Side-chain replacements in a minibinder against a fungal kinase domain protein

The target is a protein kinase domain-containing protein from Agaricomycetes, possibly a single domain of it: MTTGAWYICVERAPCVSLDKVVDDMTEEQLQHVAAQLKSILRQMHTVKPKTLGAHAFTSVGEFTDYFRRMLLYFSAEDWTEQLLSHFPRNAPIRFTHRDLIPRNIIVDGSTITAVVDWATGGFYPEYWEYCRMYNSDWLTPGWTCILQIIYLALGGTRR

The starting design was an 83-residue minibinder: EFFRFDDDDDGLSLVIPLSPLFSDDDETILLEIDIYFDGDDLFVRIRLVEVRPGDFEIVEEYFARNRDEVERIFSEVFKIIDN

This is the structural model for those sequences.
């Protein structure tokens, strides 16, 4: 952690979750939210494992083995390997929220005041964060715009 | 539940980019797989999603209730992807 306390919501002013307001935001407000989320994501990349916990993978290989076991529950081995082939084999392990979607982002206007629900957070391959953010159940015009702004700036790290 | 990745209530959700997220055309094609259980019953929803700034479209949607149906859908989807 290099700066800021971005994980605690202070109860002094009314705050709402981003999902309730994101589609009513102006382009300027969406850019402001996106810039703050980019900063939060960059800060999360600086977090290092102090101790391995229940929510930490030590390598992409360890994660891939766990992921394979889950996929084999509902698909045959050749389809499981086909699916796995679409994930980068050398993605870095990063501190991730794992549920960084609008309902877990608290705002006052367009200012992020908290990110909540870190219960599933931990150290996962980098791609795990954005794969959750792009699920179509959370996509809305406003959120899609925010994601485009964020990930254009991260073009070199996705693969 | 034995294998839960991302969901503390219903199941698992996976999103796989099939095209670069950072093309100048700003279109991204995603394969979305959502798996959940209703009691002992398996439900799988598979979507192809096209994403653009400020817009998205579910261009294909499939449902499966057993492993055989999942594998049939994968055969069609991955045939398209691999060609």
């Amino acid at each position: 952690m290099t700066t800021g306390a971005w994980y605690i919501c202070v109860e002094r002013a009314p705050c709402v979750s981003l999902d309730k307001v994101v589609d009513d935001m102006t382009e300027e407000q969406l850019q402001h939210v996106a810039a703050q989320l980019k900063s939060i994501l960059r800060q999360m990349h600086t977090v290092k494992p102090k101790t391995l916990g229940a929510h930490a993978f030590t390598s992409v290989g360890e994660f891939t083995d766990y992921f394979r076991r889950m996929l084999l529950y509902f698909s045959a081995e050749d389809w499981t390997e086909q699916l796995l082939s679409h994930f980068p084999r050398n993605a870095p392990i990063r501190f991730t929220h794992r549920d960084l979607i609008p309902r877990n982002i608290i705002v006052d206007g367009s200012t992020i005041t908290a990110v909540v629900d870190w219960a599933t957070g931990g150290f996962y391959p980098e791609y795990w964060e954005y794969c959750r953010m792009y699920n179509s159940d959370w996509l809305t015009p406003g959120w899609t715009c925010i994601l485009q702004i964020i990930y254009l700036a991260l073009g070199g790290t996705r693969r | 539940e034995f294998f839960r990745f991302d969901d503390d209530d219903d199941g698992l959700s996976l999103v796989i980019p099939l095209s670069p997220l950072f093309s100048d055309d700003d279109e991204t094609i995603l394969l979305e797989i959502d798996i959940y259980f209703d009691g002992d019953d398996l439900f799988v929803r598979i979507r192809l999603v096209e994403v653009r700034p400020g817009d998205f479209e579910i261009v294909e949607e499939y449902f499966a209730r057993n492993r055989d149906e999942v594998e049939r859908i994968f055969s069609e989807v991955f045939k398209i992807i691999d060609n």

All structures and outcomes here are computed predictions, and no affinity was measured.

1. The first candidate combined L21->V, R52->F and S75->N, and its predicted affinity was lower than that of the starting design, which remained the incumbent (the best design so far). In a binder loop, L21 had rested against target Y130 and Y134, whereas the shorter valine met R158 instead. Binder F52 gained a backbone hydrogen bond to target Q148, and N75 kept serine's contact with target W79. Losing the tyrosine packing may have been the main cost.

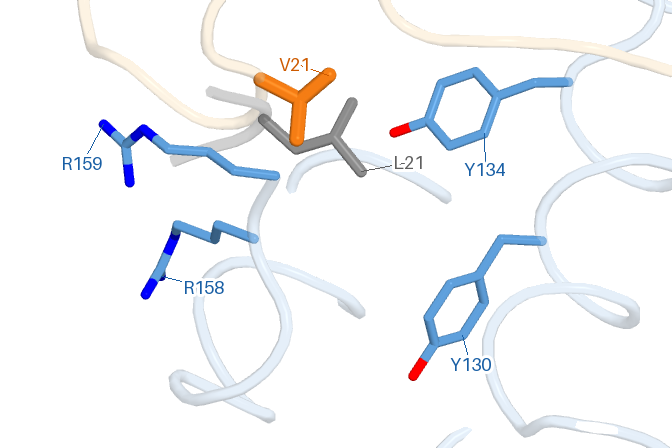
L21->V near target Y130, Y134, R158 and R159, with the old side chain gray, the new one orange and target residues blue. Throughout, dashed lines are the polar contacts of just the one model drawn; the text follows the consensus of the predictions, so the two can differ.

2. With F3->E and F22->D, the candidate scored about level with the incumbent and was not kept. These loop phenylalanines had touched target M70 and Y151, respectively, and neither acidic replacement found a steady partner. The binder shifted, however, and the backbone of its G54 and D55 formed hydrogen bonds to target T144, perhaps offsetting the lost hydrophobic contacts.

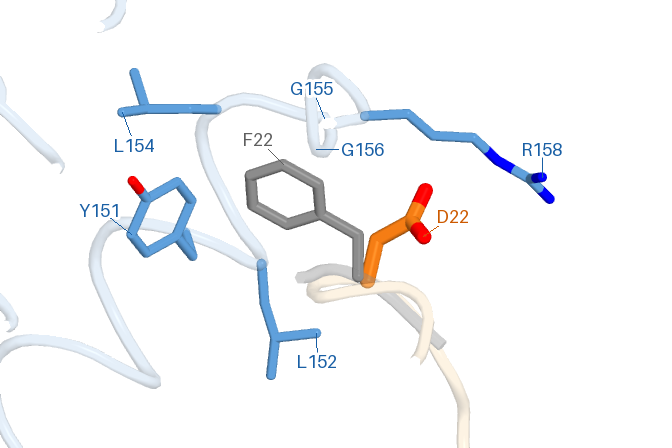
F22->D near target Y151, L152, L154 and R158.

3. F37->M and D55->E, both in binder strands, left predicted affinity essentially unchanged, so the incumbent stayed. F37 had only grazed target Y73, and methionine made no lasting contact. E55 bonded to target T144 through its backbone, which requires no particular side chain. Meanwhile, binder E32 and D34 lost their hydrogen bonds to target N135.

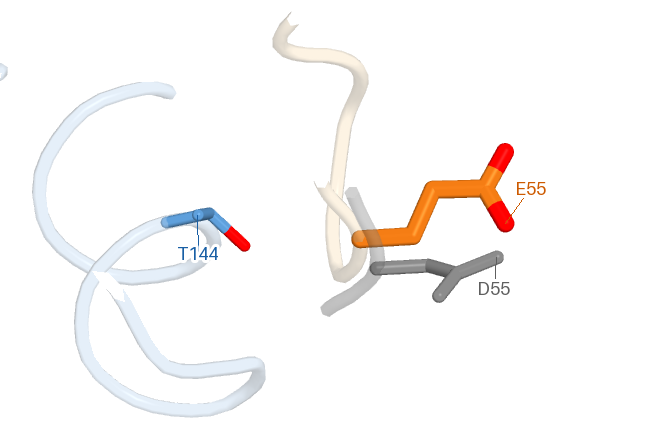
D55->E beside target T144.

4. The single replacement L12->E raised predicted affinity sharply, and this candidate became the incumbent. Like leucine, the glutamate in the first strand lay against target M70, so its own contacts did not explain the gain. The whole binder settled differently: S13 exchanged a hydrogen bond to target N135 for a backbone bond to R132, L14 reached target L71, and V49 met target S136. The benefit may have come from this repositioning.

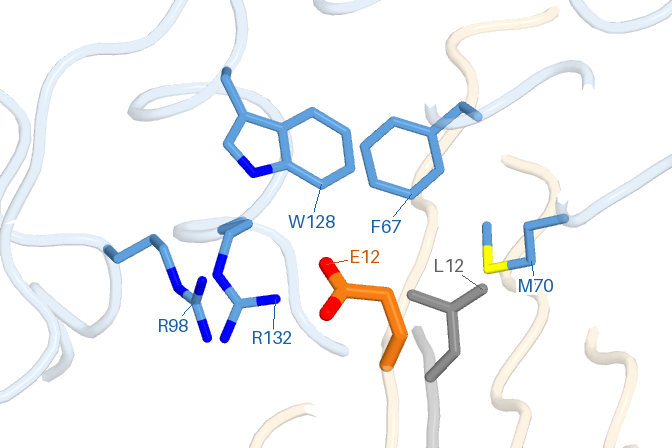
L12->E among target F67, M70, R98, W128 and R132.

5. E71->D, in the binder's helix, scored on a par with the incumbent and was set aside. The shorter acid kept the hydrogen bond to the backbone of target A76 and leaned on W79 in place of S75. Either side-chain length seemed able to supply that bond.

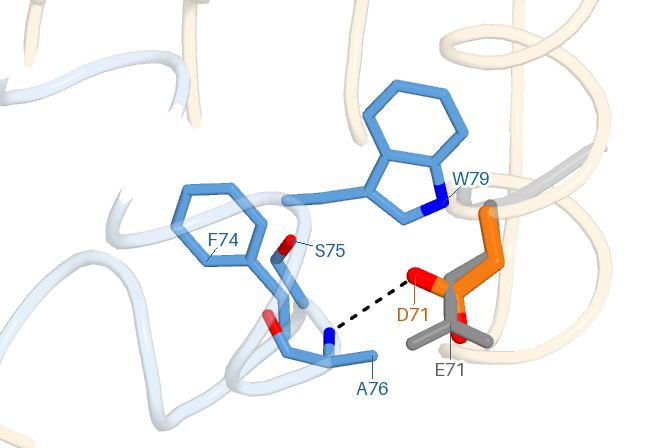
E71->D near target F74, S75, A76 and W79.

6. A candidate carrying I16->L, L18->F and F56->S was predicted to bind much more weakly and was discarded. In the fourth strand, binder F56 had covered target L139, T140 and T144. Serine retained only L139, adding a hydrogen bond to its backbone. Binder L16 kept target L83 and F87 but lost H86, which F18 still touched, and the pose moved. Removing the broad aromatic surface at position 56 was a plausible cause, although it was not tested alone.

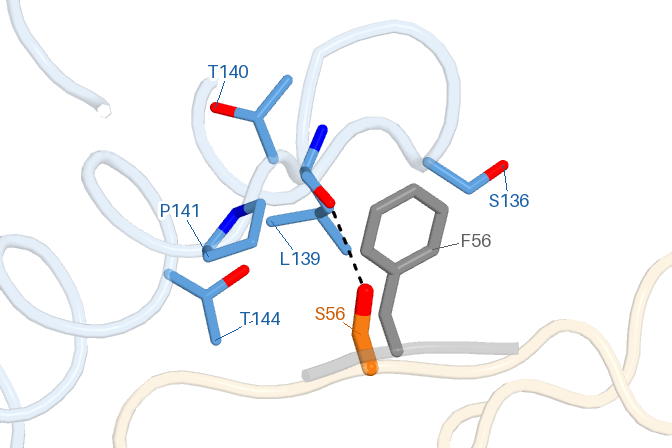
F56->S near target S136, L139, T140, P141 and T144.

7. Predicted affinity fell with L14->F, L18->D and R45->N, leaving the incumbent in place. In the first strand, binder L14 had fitted against target F67 and L71. In a shifted pose, phenylalanine kept F67 but traded L71 for W128 and C131. Binder D18 stayed on target H86 and added a hydrogen bond between their backbones. The shorter, neutral N45 lost arginine's salt bridge to target D137, a possible cost that a new bridge between binder E12 and target R132 did not redeem.

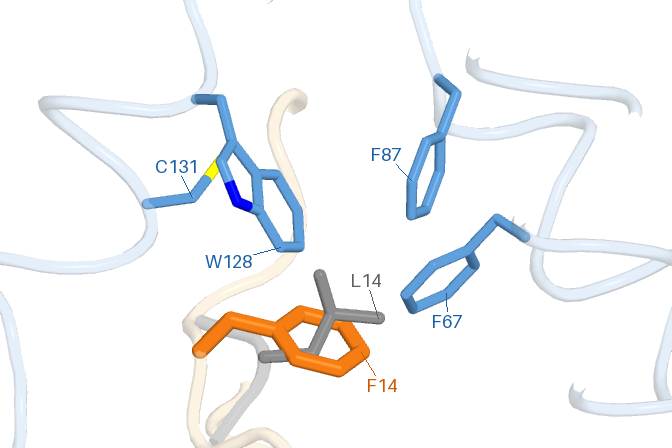
L14->F near target F67, F87, W128 and C131, with the old binder laid onto the new pose.

8. S13->T together with R67->K scored above the incumbent and replaced it. Binder T13 preserved the backbone hydrogen bond to target R132. In the helix, K67 still lay on target F74 and bonded to the backbone of L72, though no longer to that of Y73. Binder V44 also gained contact with target F74. Threonine's branched side chain favors strands and may have steadied this one, but the contacts did not single out either replacement.

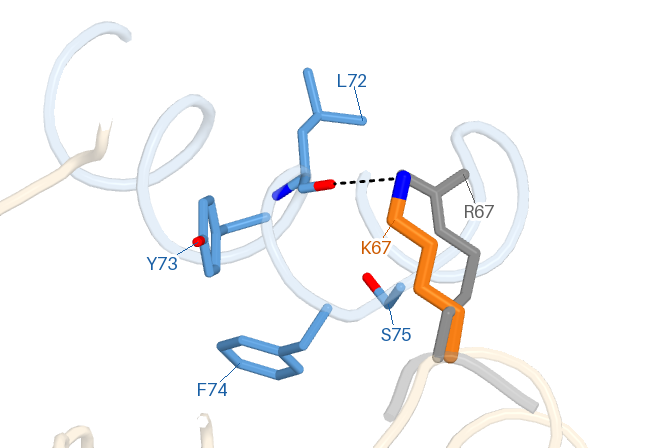
R67->K beside target L72, Y73, F74 and S75.

9. For L14->V with F56->L, predicted affinity was far lower, and neither was carried forward. Binder V14 touched target F67 and W128 but lost leucine's contacts with M70 and L71. Binder L56 held target L139 while losing T140 and T144. Both replacements were hydrophobic yet smaller, suggesting that size and shape mattered at one or both sites.

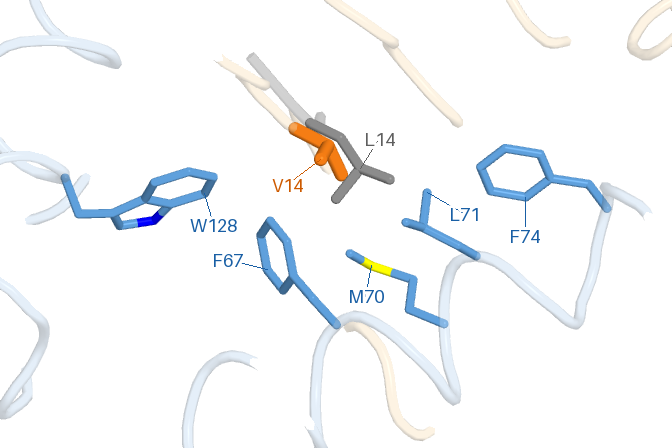
L14->V among target F67, M70, L71, F74 and W128.

10. The candidate with V15->I, I35->F and P53->R was predicted to bind more tightly and became the incumbent. In the first strand, I15 extended valine's contact with target C131 to R132 and N135. In the second, F35 added target M70 and Y73 to the F74 that isoleucine had touched. In a loop, P53 had met only target Q148, whereas the long arginine also lay along C145 and I149 and formed a salt bridge with E27. Each larger side chain reached more of the target, so any of them could have contributed.

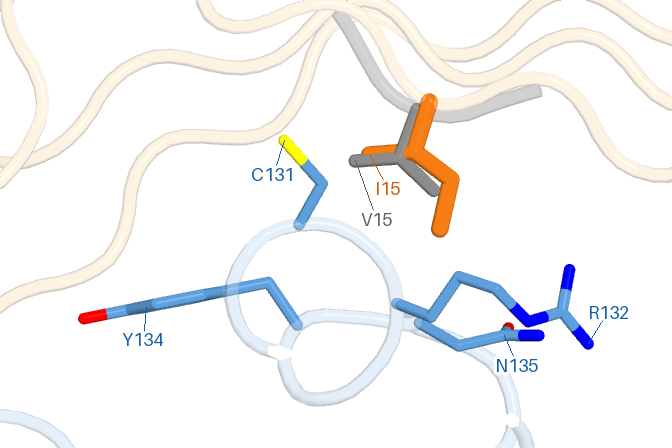
V15->I beside target C131, R132, Y134 and N135.

11. D6->L, L14->W and L31->F together scored below the incumbent and were dropped. Binder position 6, in a loop, hardly touched the target with either side chain, while F31 in the second strand made firmer contact with target L83. Binder W14 retained target F67, M70 and L71 but lost F74, as did binder I33. The bulky tryptophan may have disturbed the fit on this hydrophobic patch.

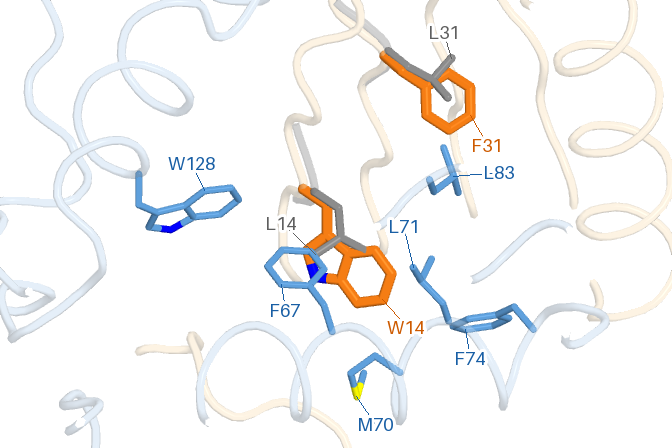
L14->W and L31->F near target F67, M70, L71, F74, L83 and W128.

12. Predicted affinity held roughly steady with F37->K, V70->T and F78->Y, and the incumbent was retained. Binder K37 gave up the ring contact with target Y73, while T70, similar in shape to valine, stayed on target F74. Further along the helix, Y78 kept target W79 and L83 and added Q82 and a hydrogen bond to H86. Such gains may have been balanced by losses, including the backbone bond from binder T13 to target R132.

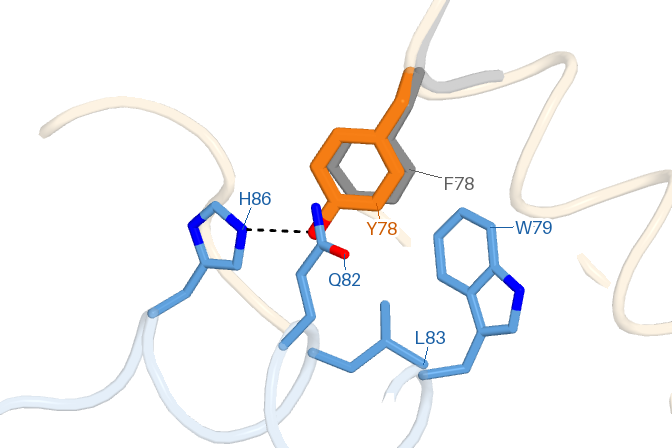
F78->Y near target W79, Q82, L83 and H86.

13. D7->H made no appreciable difference to predicted affinity and was not adopted. Neither side chain at this binder loop position had a steady contact with the target, which probably explained why removing the negative charge mattered so little.

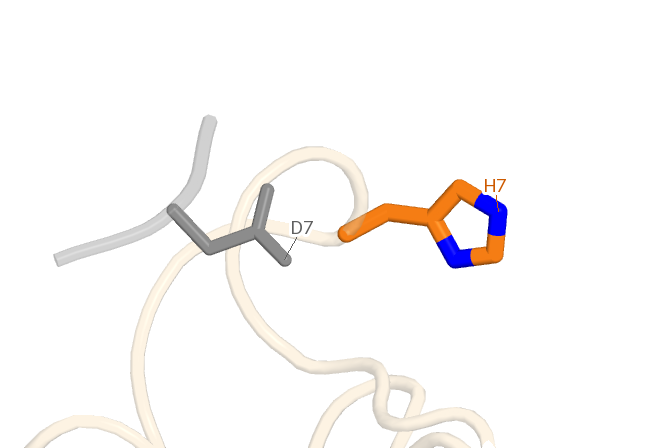
D7->H, with the old binder laid onto the new pose and no target residue close enough to draw.

14. With L14->S, D25->H and V70->Y, predicted affinity fell steeply, and the incumbent stood. The small, polar S14 lost the binder's leucine packing against target F67, M70, L71 and F74, and merely brushed R132. Loop position 25 remained peripheral, while binder Y70 met target W79 instead of F74. The pose shifted, and binder I16 and P17 lost target H86 and F87, respectively. Stripping a hydrophobic anchor from position 14 was a likely contributor.

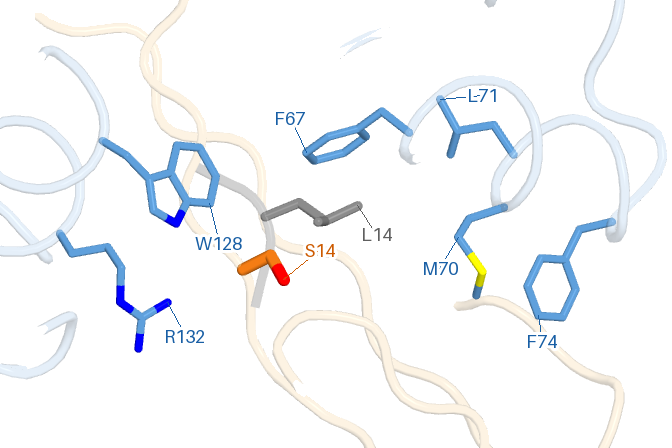
L14->S among target F67, M70, L71, F74, W128 and R132.

15. The helix replacements K67->Y and F78->M gave a candidate predicted to bind more weakly, so it was rejected. Binder Y67 lay against target Y73 and F74 but lacked lysine's hydrogen bond to the L72 backbone. The flexible M78 kept target W79 and L83 and added Q82, while binder L14 lost target M70 and F74. The missing hydrogen bond or looser packing nearby could have accounted for the decline.

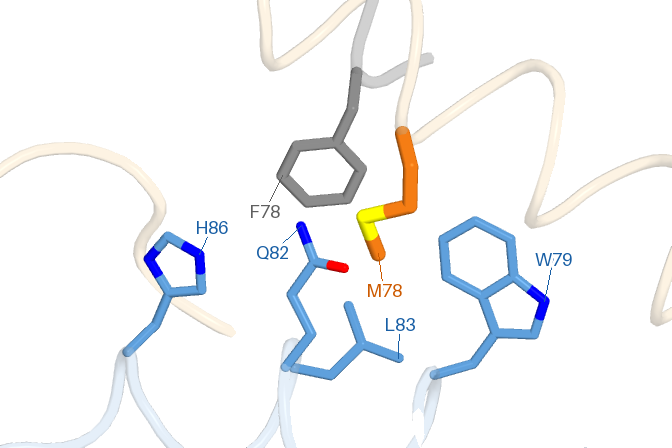
F78->M near target W79, Q82, L83 and H86.

The best design overall was candidate 10, which carried L12->E, S13->T, V15->I, I35->F, P53->R and R67->K. It scored far above the starting design, with a confidently predicted interface in which binder E12 formed a hydrogen bond to target Y66.

Its sequence was: EFFRFDDDDDGETLIIPLSPLFSDDDETILLEIDFYFDGDDLFVRIRLVEVRRGDFEIVEEYFARNKDEVERIFSEVFKIIDN

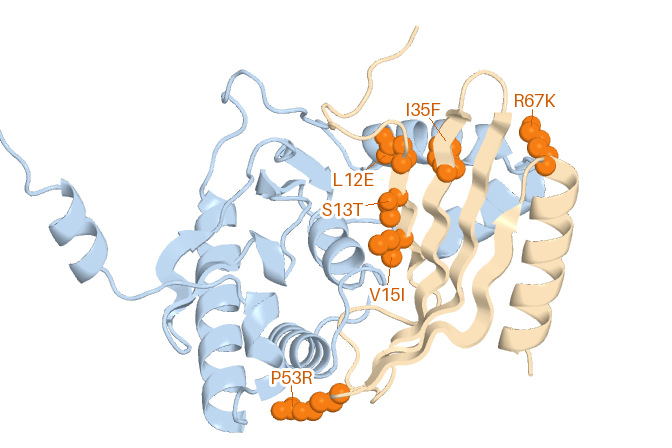
The whole final complex, with the target pale blue, the binder pale orange and side chains that differ from the start as orange spheres.

For this target, the predictions favor broad hydrophobic coverage. Binder L14 and F35 covered the patch formed by target F67, M70, L71, Y73 and F74. Binder I16 and F78 met the neighboring surface around target W79, L83 and F87, I15 lay on target C131, and F56 spanned target L139, T140 and T144. Around these, the predictions favor glutamate at binder position 12, the clearest single gain, and polar groups with defined partners: binder R45 and R47 with target D137, R53 with target E27, E32 with target S136, and K67 and E71 with the target backbone at L72 and A76.

The predictions argue against making L14 smaller, polar or aromatic, shrinking F56, or giving up the polar contacts of R45 and K67, although all these changes were tested alongside others. Binder positions 7 and 37 appeared tolerant, and position 71 accepted either acid.